The surface that the nanobody covers on its target, a DUF2093 domain-containing protein from Alphaproteobacteria, comprises a short strand, nearby loops and one face of a helix. All structures and effects described here are computed, and none was measured by experiment.

Target sequence: MTLSSMSTSGAARLKFLDGDFEIVVPGAFVLCAVTQKQIPLDDLRYWSVDRQEAYFDAAAANQAYLEALAKGEPF

Starting nanobody: QVQLVESGGGLVQPGGSLRLSCAASGFTISDYDMYWVRQAPGKGPEWLSHMSDDGGPPKYTDSVKGRFTISRDNAKNTLYLQMNSLKPDDTAVYYCVAFVPGNVGNKYWGQGTQVTVSS

Here is the predicted structure of the unmutated complex.
């Protein structure tokens, strides 16, 4: 199964790493933890390793960061 | 050793201007998403502006849009925040923050520079 298989229309499950990610379950997209928008795997640029979350864009990533900081949670 | 050093803060009258600088060492700022964040007394931190490492247009929160301009000089490895039309509500400690592309949980923070806007 190739990493670019668009025949699977469902959400992927990824393991996020520093500077990269691994595909655990193949799929077309992941969901932004903040906005719930679909993020195609080719467009995925923002994630948190500690939270294992993806973010649609820099604004969503920054919002997640500031919310975690305000609660004293890891990010 | 990664370091961000902010400078250019100070006391200014309402309506005045300041230019903040953030000198980076130990990494190349064009490889990172760079942010300005401020924290006013008694308040949580507030995201203000960012420049993406992909060269996209700068982004701003609504409260500073049109008054603040983020920029960077890659040759000097320095990020800037031009602040115009300053208001007392802009009084805060201003921080420069770098996000590692991919893992945004890897952040580098400066020590902050105090900006005080008072008549």
């Amino acid at each position: 199964m190739t990493l670019s298989s668009m025949s699977t229309s469902g959400a992927a499950r990824l393991k996020f790493l520093d500077g990269d990610f691994e595909i655990v379950v193949p799929g077309a997209f992941v969901l932004c933890a903040v906005t719930q928008k679909q993020i195609p795997l080719d467009d995925l640029r923002y994630w948190s390793v500690d939270r294992q979350e993806a973010y649609f864009d820099a604004a969503a990533a920054n919002q997640a960061y500031l919310e975690a900081l305000a609660k004293g949670e890891p990010f | 050793q990664v370091q961000l050093v902010e400078s250019g803060g100070g006391l200014v009258q309402p309506g005045g201007s300041l230019r903040l600088s953030c000198a980076a060492s130990g990494f190349t700022i064009s490889d990172y998403d760079m942010y300005w964040v401020r924290q006013a007394p008694g308040k949580g931190p507030e995201w203000l502006s960012h420049m993406s490492d992909d060269g996209g247009p700068p982004k701003y929160t609504d409260s500073v849009k049109g008054r603040f301009t983020i920029s960077r000089d890659n040759a000097k490895n320095t990020l800037y925040l031009q602040m115009n039309s300053l208001k007392p509500d802009d009084t805060a400690v201003y921080y420069c923050v770098a996000f590692v592309p991919g893992n945004v949980g890897n952040k580098y923070w400066g020590q902050g520079t105090q900006v005080t806007v008072s008549s």

Residues are numbered sequentially along each chain, not by an antibody scheme. Every swap is in the binder, and each step is made on, and compared with, the best design so far.

## Step 1: Asn103 and Gly105

Histidine goes in place of both Asn103 and Gly105 in CDR3. The starting design has no reliable pose, so neither residue has known contacts. Predicted binding is reduced. The variant's placement is equally uncertain, leaving the decline unexplained.

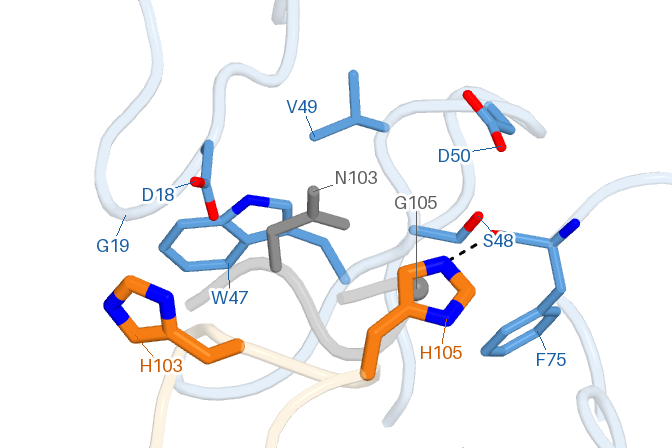
Histidines at binder positions 103 and 105 near target Asp18, Trp47, Val49 and Asp50, with old side chains gray, new ones orange and target residues blue. The close-ups each come from a single predicted structure, whose polar contacts are dashed; some don't hold up in repeat predictions, and the text doesn't count them.

## Step 2: Asn103 and Lys107

Tyrosine is put in place of Asn103 and of Lys107, CDR3 residues with no established partners. The pair is predicted to be deleterious. It adds aromatic surface and removes a positive charge, but yields no dependable pose.

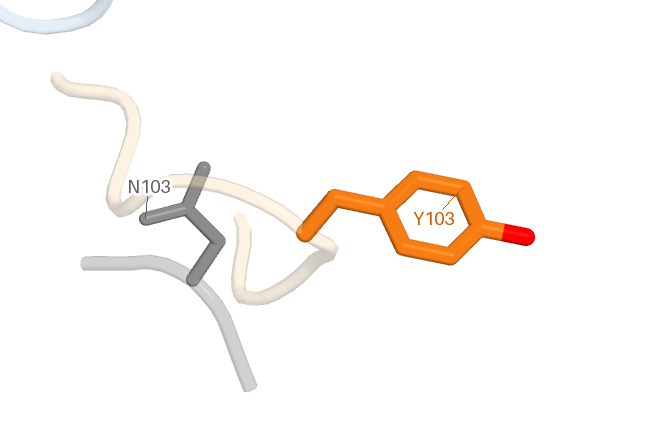
Tyrosine in place of binder Asn103, with the old binder laid onto the new pose and no target residue close enough to draw.

## Step 3: Gly102 and Asn103

This step tries methionine in place of Gly102 and histidine in place of Asn103, whose contacts are unknown. The swaps are expected to reduce affinity. Docking remains uncertain, although losing glycine may restrict the shapes that CDR3 can adopt.

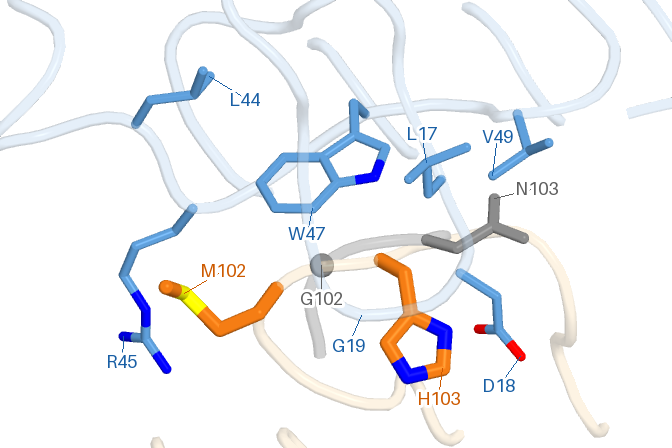
Methionine 102 and histidine 103 of the binder near target Asp18, Arg45, Trp47 and Val49.

## Step 4: Asp53, Gly102 and Val104

Glycine in place of Asp53 in CDR2 accompanies serine in place of Gly102 and isoleucine in place of Val104. None of the old residues can yet be located on the target. The combination is predicted to be damaging, and without a trustworthy pose no single swap can be blamed.

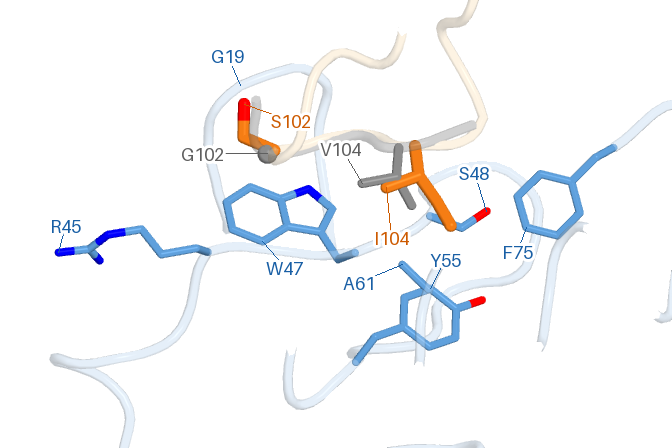
Serine 102 and isoleucine 104 of the binder near target Arg45, Trp47, Ser48 and Phe75.

## Step 5: Tyr35 and Asn103

Phenylalanine in place of Tyr35 removes a hydroxyl from CDR1, while serine in place of Asn103 shortens a polar side chain. Neither original has defined contacts. Predicted binding is essentially unchanged. The pose stays unresolved, and the swaps are not kept.

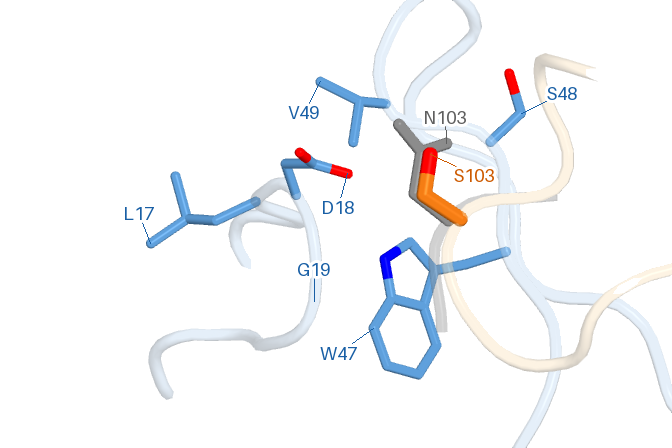
Serine in place of binder Asn103 near target Asp18, Trp47 and Val49.

## Step 6: Asn103 and Gly105

Isoleucine goes in place of Asn103 and tryptophan in place of Gly105, both still without assigned partners. These swaps are expected to reduce affinity. The added hydrophobic bulk does not settle the binder on the target.

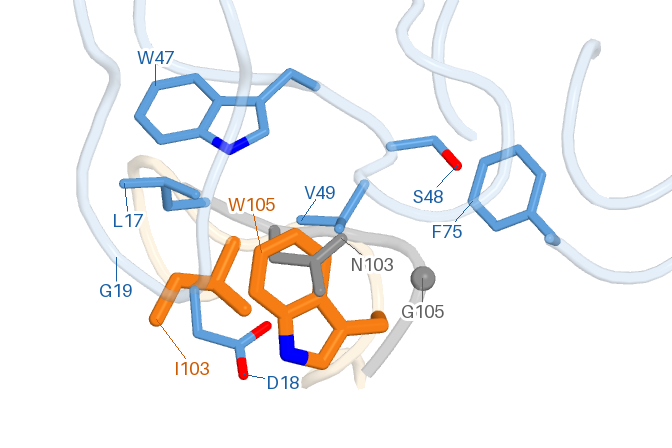
Isoleucine 103 and tryptophan 105 of the binder near target Asp18, Val49 and Phe75.

## Step 7: Asp53 and Pro101

Alanine in place of Asp53 and aspartate in place of Pro101 move a negative charge from CDR2 to CDR3, between positions of unknown contact. The effect is predicted to be about neutral. No credible pose emerges, and the starting design stands.

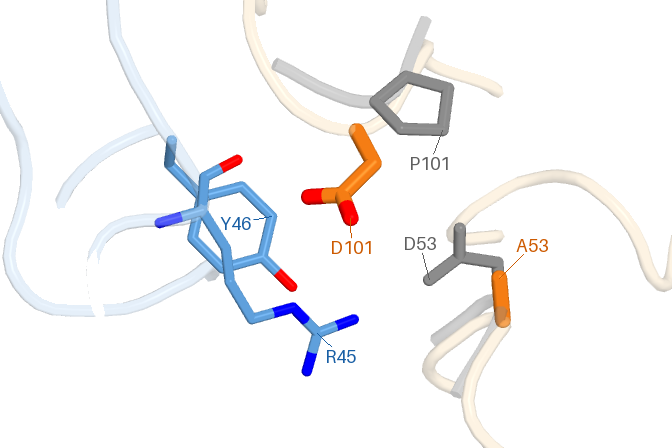
Alanine 53 and aspartate 101 of the binder with target Arg45 and Tyr46.

## Step 8: Asn103 and Val104

Glycine is tried in place of Asn103, with isoleucine in place of Val104; the partners of both remain undetermined. Predicted binding is reduced. With the placement still doubtful, contacts offer no explanation.

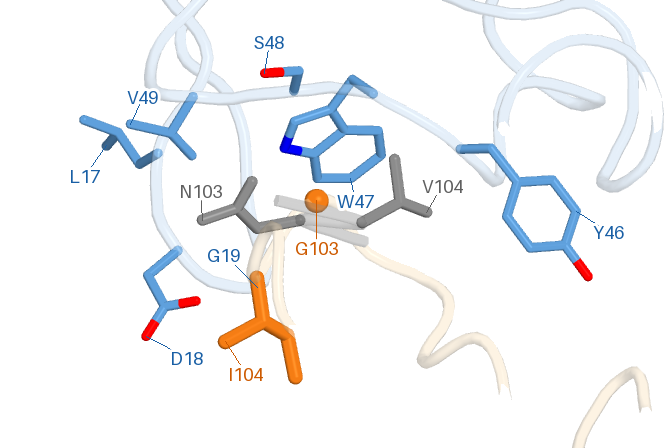
Glycine 103 and isoleucine 104 of the binder near target Asp18, Tyr46, Trp47 and Val49.

## Step 9: Tyr35 and Asp54

Phenylalanine in place of Tyr35 is now paired with asparagine in place of Asp54 in CDR2, again with no earlier contacts to consult. Predicted binding is improved, and both swaps are carried forward.

A defined pose appears, with Phe35 resting against Ala58, Ala59 and Asn62 of the target helix, where the small alanines leave room for a ring. Asn54 makes no lasting contact, though removing a charge could ease the approach to a site bearing several aspartates. Phe35 brought no gain in step 5, so it cannot simply take the credit.

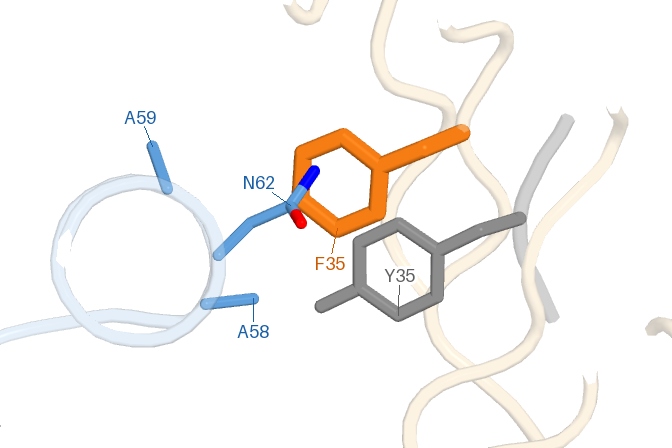
Phenylalanine in place of binder Tyr35 beside target Ala58, Ala59 and Asn62.

## Step 10: Phe35, Phe99 and Lys107

The swaps are tyrosine in place of Phe35, leucine in place of Phe99 in CDR3, and proline in place of Lys107. All the old residues lie on the target helix: Phe35 on Ala58, Ala59 and Asn62, Phe99 on Ala61, Asn62 and Tyr65, and Lys107 on Tyr65.

The set is predicted to be deleterious, and the pose becomes uncertain again. Proline may distort the base of CDR3, but its effect is not isolated.

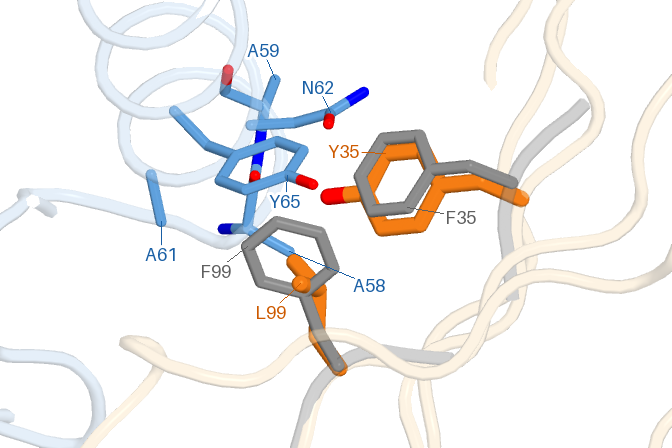
Tyrosine 35 and leucine 99 of the binder with target Ala58, Ala59, Ala61, Asn62 and Tyr65.

## Step 11: Val100 and Lys107

Serine goes in place of Val100, a CDR3 residue with no consistent target contact, and alanine in place of Lys107, which leans on target Tyr65. The pair is expected to enhance affinity and is retained.

Ala107 still meets Tyr65, suggesting that this contact needs no charge, while Ser100 only grazes target Tyr46. Elsewhere, binder His50 settles against target Ala58, and binder Lys59 forms a salt bridge with target Asp57. The gain may thus come from a small shift in how the binder sits.

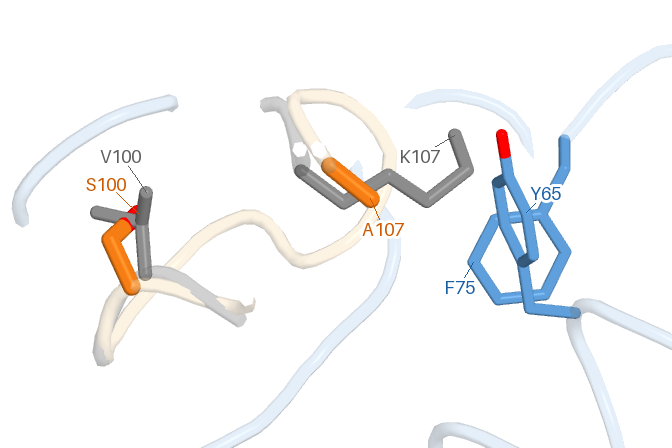
Serine 100 and alanine 107 of the binder with target Tyr65 and Phe75.

## Step 12: Asp53 and Ala107

Proline is put in place of Asp53, which forms a salt bridge with target Arg45, and valine in place of Ala107, which contacts target Tyr65. Predicted binding is reduced.

Val107 keeps the Tyr65 contact, but Pro53 has no stable partner, and binder Asn103 loses its backbone hydrogen bond with target Asp18. The missing charge pair is a plausible cause, though proline may also strain CDR2.

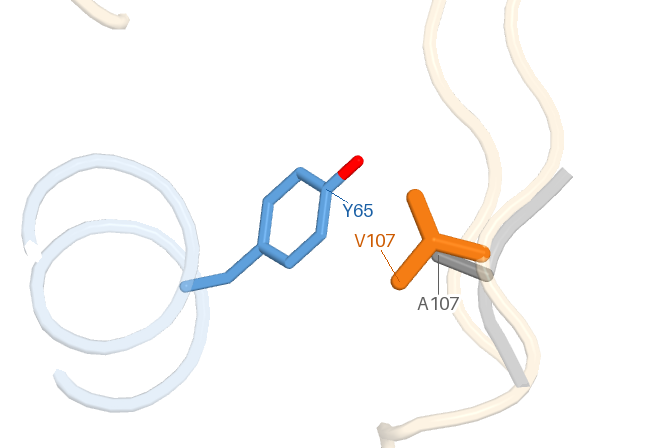
Valine in place of binder Ala107 beside target Tyr65.

## Step 13: Asp33 and Gly102

This step puts tyrosine in place of Asp33 in CDR1 and phenylalanine in place of Gly102. Asp33 hydrogen-bonds to target Tyr46 and touches Ala58, while Gly102 pairs backbone to backbone with target Arg45 and Trp47.

The swaps are predicted to be severely damaging, and the binder no longer docks reliably. Large rings probably fit poorly where the chains approach so closely, although either swap could be responsible.

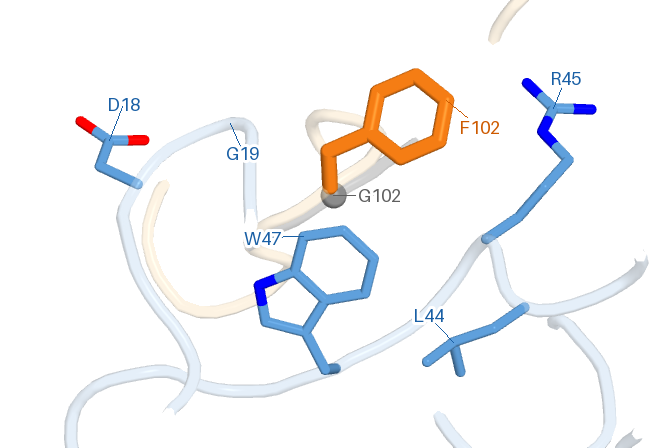
Phenylalanine in place of binder Gly102 near target Asp18, Gly19, Arg45 and Trp47.

## Step 14: Phe99 and Gly105

Leucine goes in place of Phe99, which lies against target Ala61, Asn62 and Tyr65, and lysine in place of Gly105, which merely brushes target Tyr65 and Phe75. Together they are predicted to be advantageous, and both are kept.

Leu99 sits against target Tyr46, Ala58 and Asn62, between strand and helix. Lys105 forms a salt bridge with target Asp50 and lies along Phe75, a setting that suits a long aliphatic chain with a charged tip. Binder Asp33 gains a salt bridge with target Arg45 but stops packing on Tyr46, and framework contacts with the helix rearrange. The new charge pairs and the leucine's fit may all contribute.

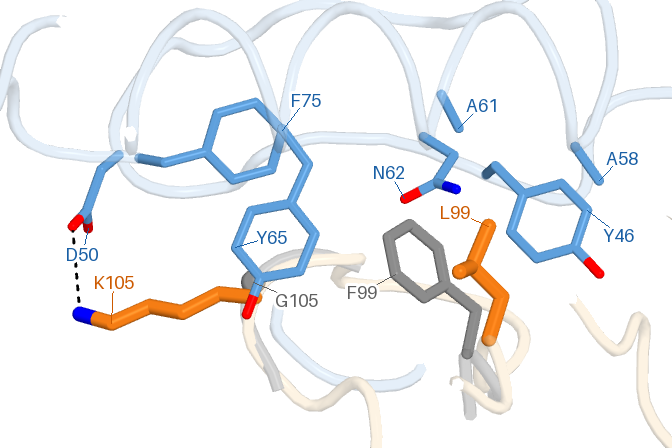
Leucine 99 and lysine 105 of the binder with target Tyr46, Asp50, Ala58, Asn62 and Phe75.

## Step 15: Asp33 and His50

Tyrosine in place of Asp33 is combined with methionine in place of His50 in CDR2. Asp33 engages target Arg45, Tyr46 and Ala58, whereas His50 only skims Ala58. The swaps are expected to reduce affinity sharply.

Tyr33 retains only the Ala58 contact, and Met50 touches target Ala59. Binder Asp53 also loses its salt bridge with Arg45, and binder Trp47 its hydrogen bond to target Gln63. Both designs containing Tyr33 fare very poorly, which suggests that the small acidic side chain matters.

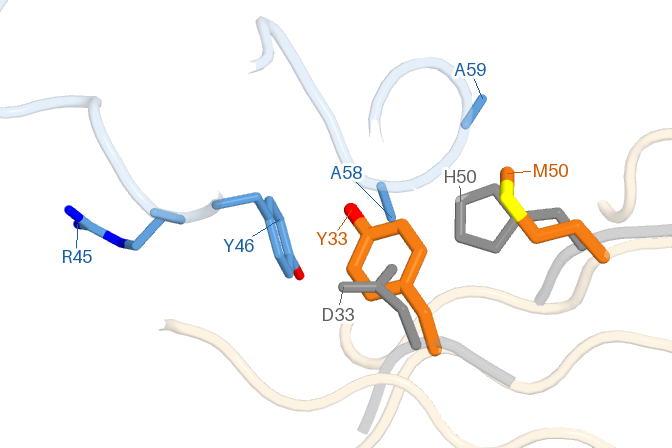
Tyrosine 33 and methionine 50 of the binder with target Arg45, Tyr46, Ala58 and Ala59.

## Step 16: Leu99 and Gly102

Proline goes in place of Leu99, which contacts target Tyr46, Ala58 and Asn62, and arginine in place of Gly102, whose backbone pairs with target Arg45 and Trp47. Predicted binding is greatly reduced.

Pro99 scarcely reaches the leucine's partners. Arg102 keeps the backbone bond to Arg45 and adds contacts with target Gly19 and Trp47, but no longer pairs with the Trp47 backbone. The salt bridge from binder Asp33 to Arg45 disappears, as does the backbone bond from binder Asn103 to target Asp18. The new contacts apparently cannot compensate for the disturbed loop.

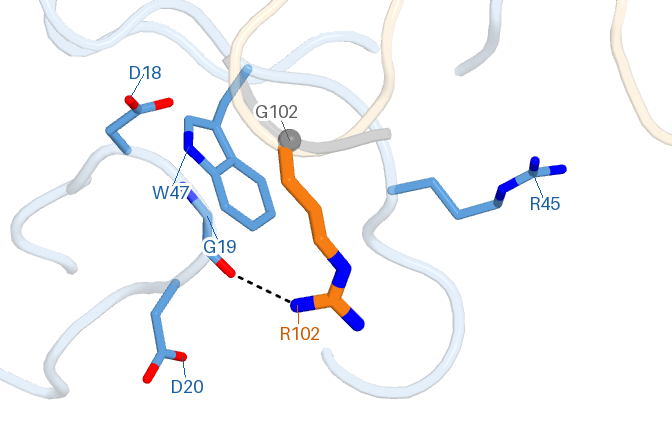
Arginine in place of binder Gly102 near target Asp18, Gly19, Arg45 and Trp47.

## Step 17: Phe35, Ser52 and Ala107

The swaps are tyrosine in place of Phe35, threonine in place of Ser52 in CDR2, and leucine in place of Ala107. Phe35 rests on target Ala58, Ala59 and Asn62, Ser52 has no persistent contact, and Ala107 now only just reaches target Tyr65. The set is predicted to be beneficial and is adopted.

Tyr35 stays on Ala58 and hydrogen-bonds to target Tyr46. Thr52 lies against target Arg45, and Leu107 spans Asn62 and Tyr65. Binder Trp47 gains contact with Ala58 and Ala59, while binder Val37 and Pro45 leave target Leu66. Each swap adds a plausible interaction, but their shares cannot be separated. With Tyr35 and Leu99 now accepted together, proline becomes the likelier culprit in step 10, albeit in a different background.

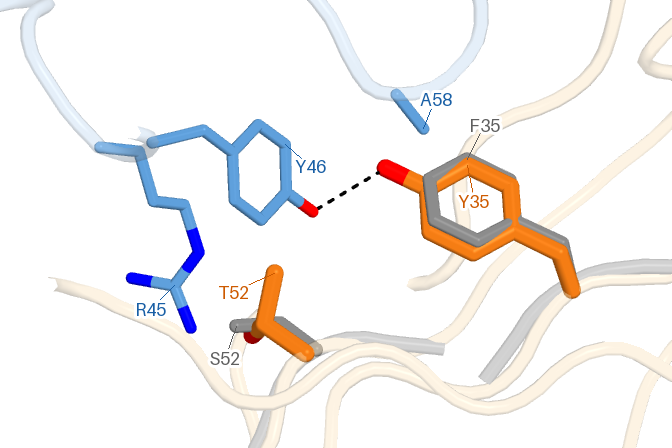
Tyrosine 35 and threonine 52 of the binder with target Arg45, Tyr46 and Ala58, the old binder laid onto the new pose.

## The resulting design

Step 17 gives the best design overall, with a confidently modelled interface and predicted binding greatly improved over the start. It carries Thr52, Asn54, Leu99, Ser100, Lys105 and Leu107, with position 35 restored to tyrosine.

Final nanobody: QVQLVESGGGLVQPGGSLRLSCAASGFTISDYDMYWVRQAPGKGPEWLSHMTDNGGPPKYTDSVKGRFTISRDNAKNTLYLQMNSLKPDDTAVYYCVALSPGNVKNLYWGQGTQVTVSS

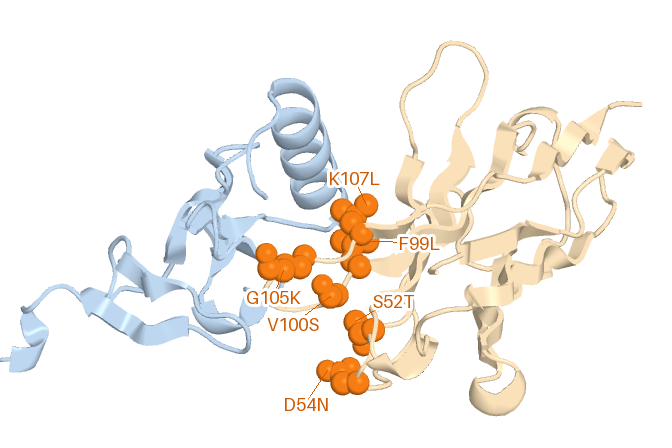
The final complex, with the target pale blue, the binder pale orange and side chains that differ from the start as orange spheres.

At the target strand, the predictions favor a closely fitting CDR3. Binder Gly102 and Val104 pair with the backbone around target Arg45 and Trp47, and binder Asn103 hydrogen-bonds to target Asp18 and Val49. They also favor complementary charges: binder Asp33 and Asp53 facing target Arg45, and binder Lys105 facing target Asp50.

Target Tyr46 suits hydrogen-bonding partners at binder positions 33 and 35, with Leu99 and Val104 packed alongside. The target helix, from Ala58 to Tyr65, suits aliphatic and aromatic side chains, supplied by binder Leu99, Leu107 and the framework residues Trp47 and Trp109.

Because swaps were always made in combination, the cautions are inferences. The predictions disfavor any side chain tried at binder position 102, tyrosine at 33, bulky or hydrophobic replacements at 103, and proline at 53, 99 or 107.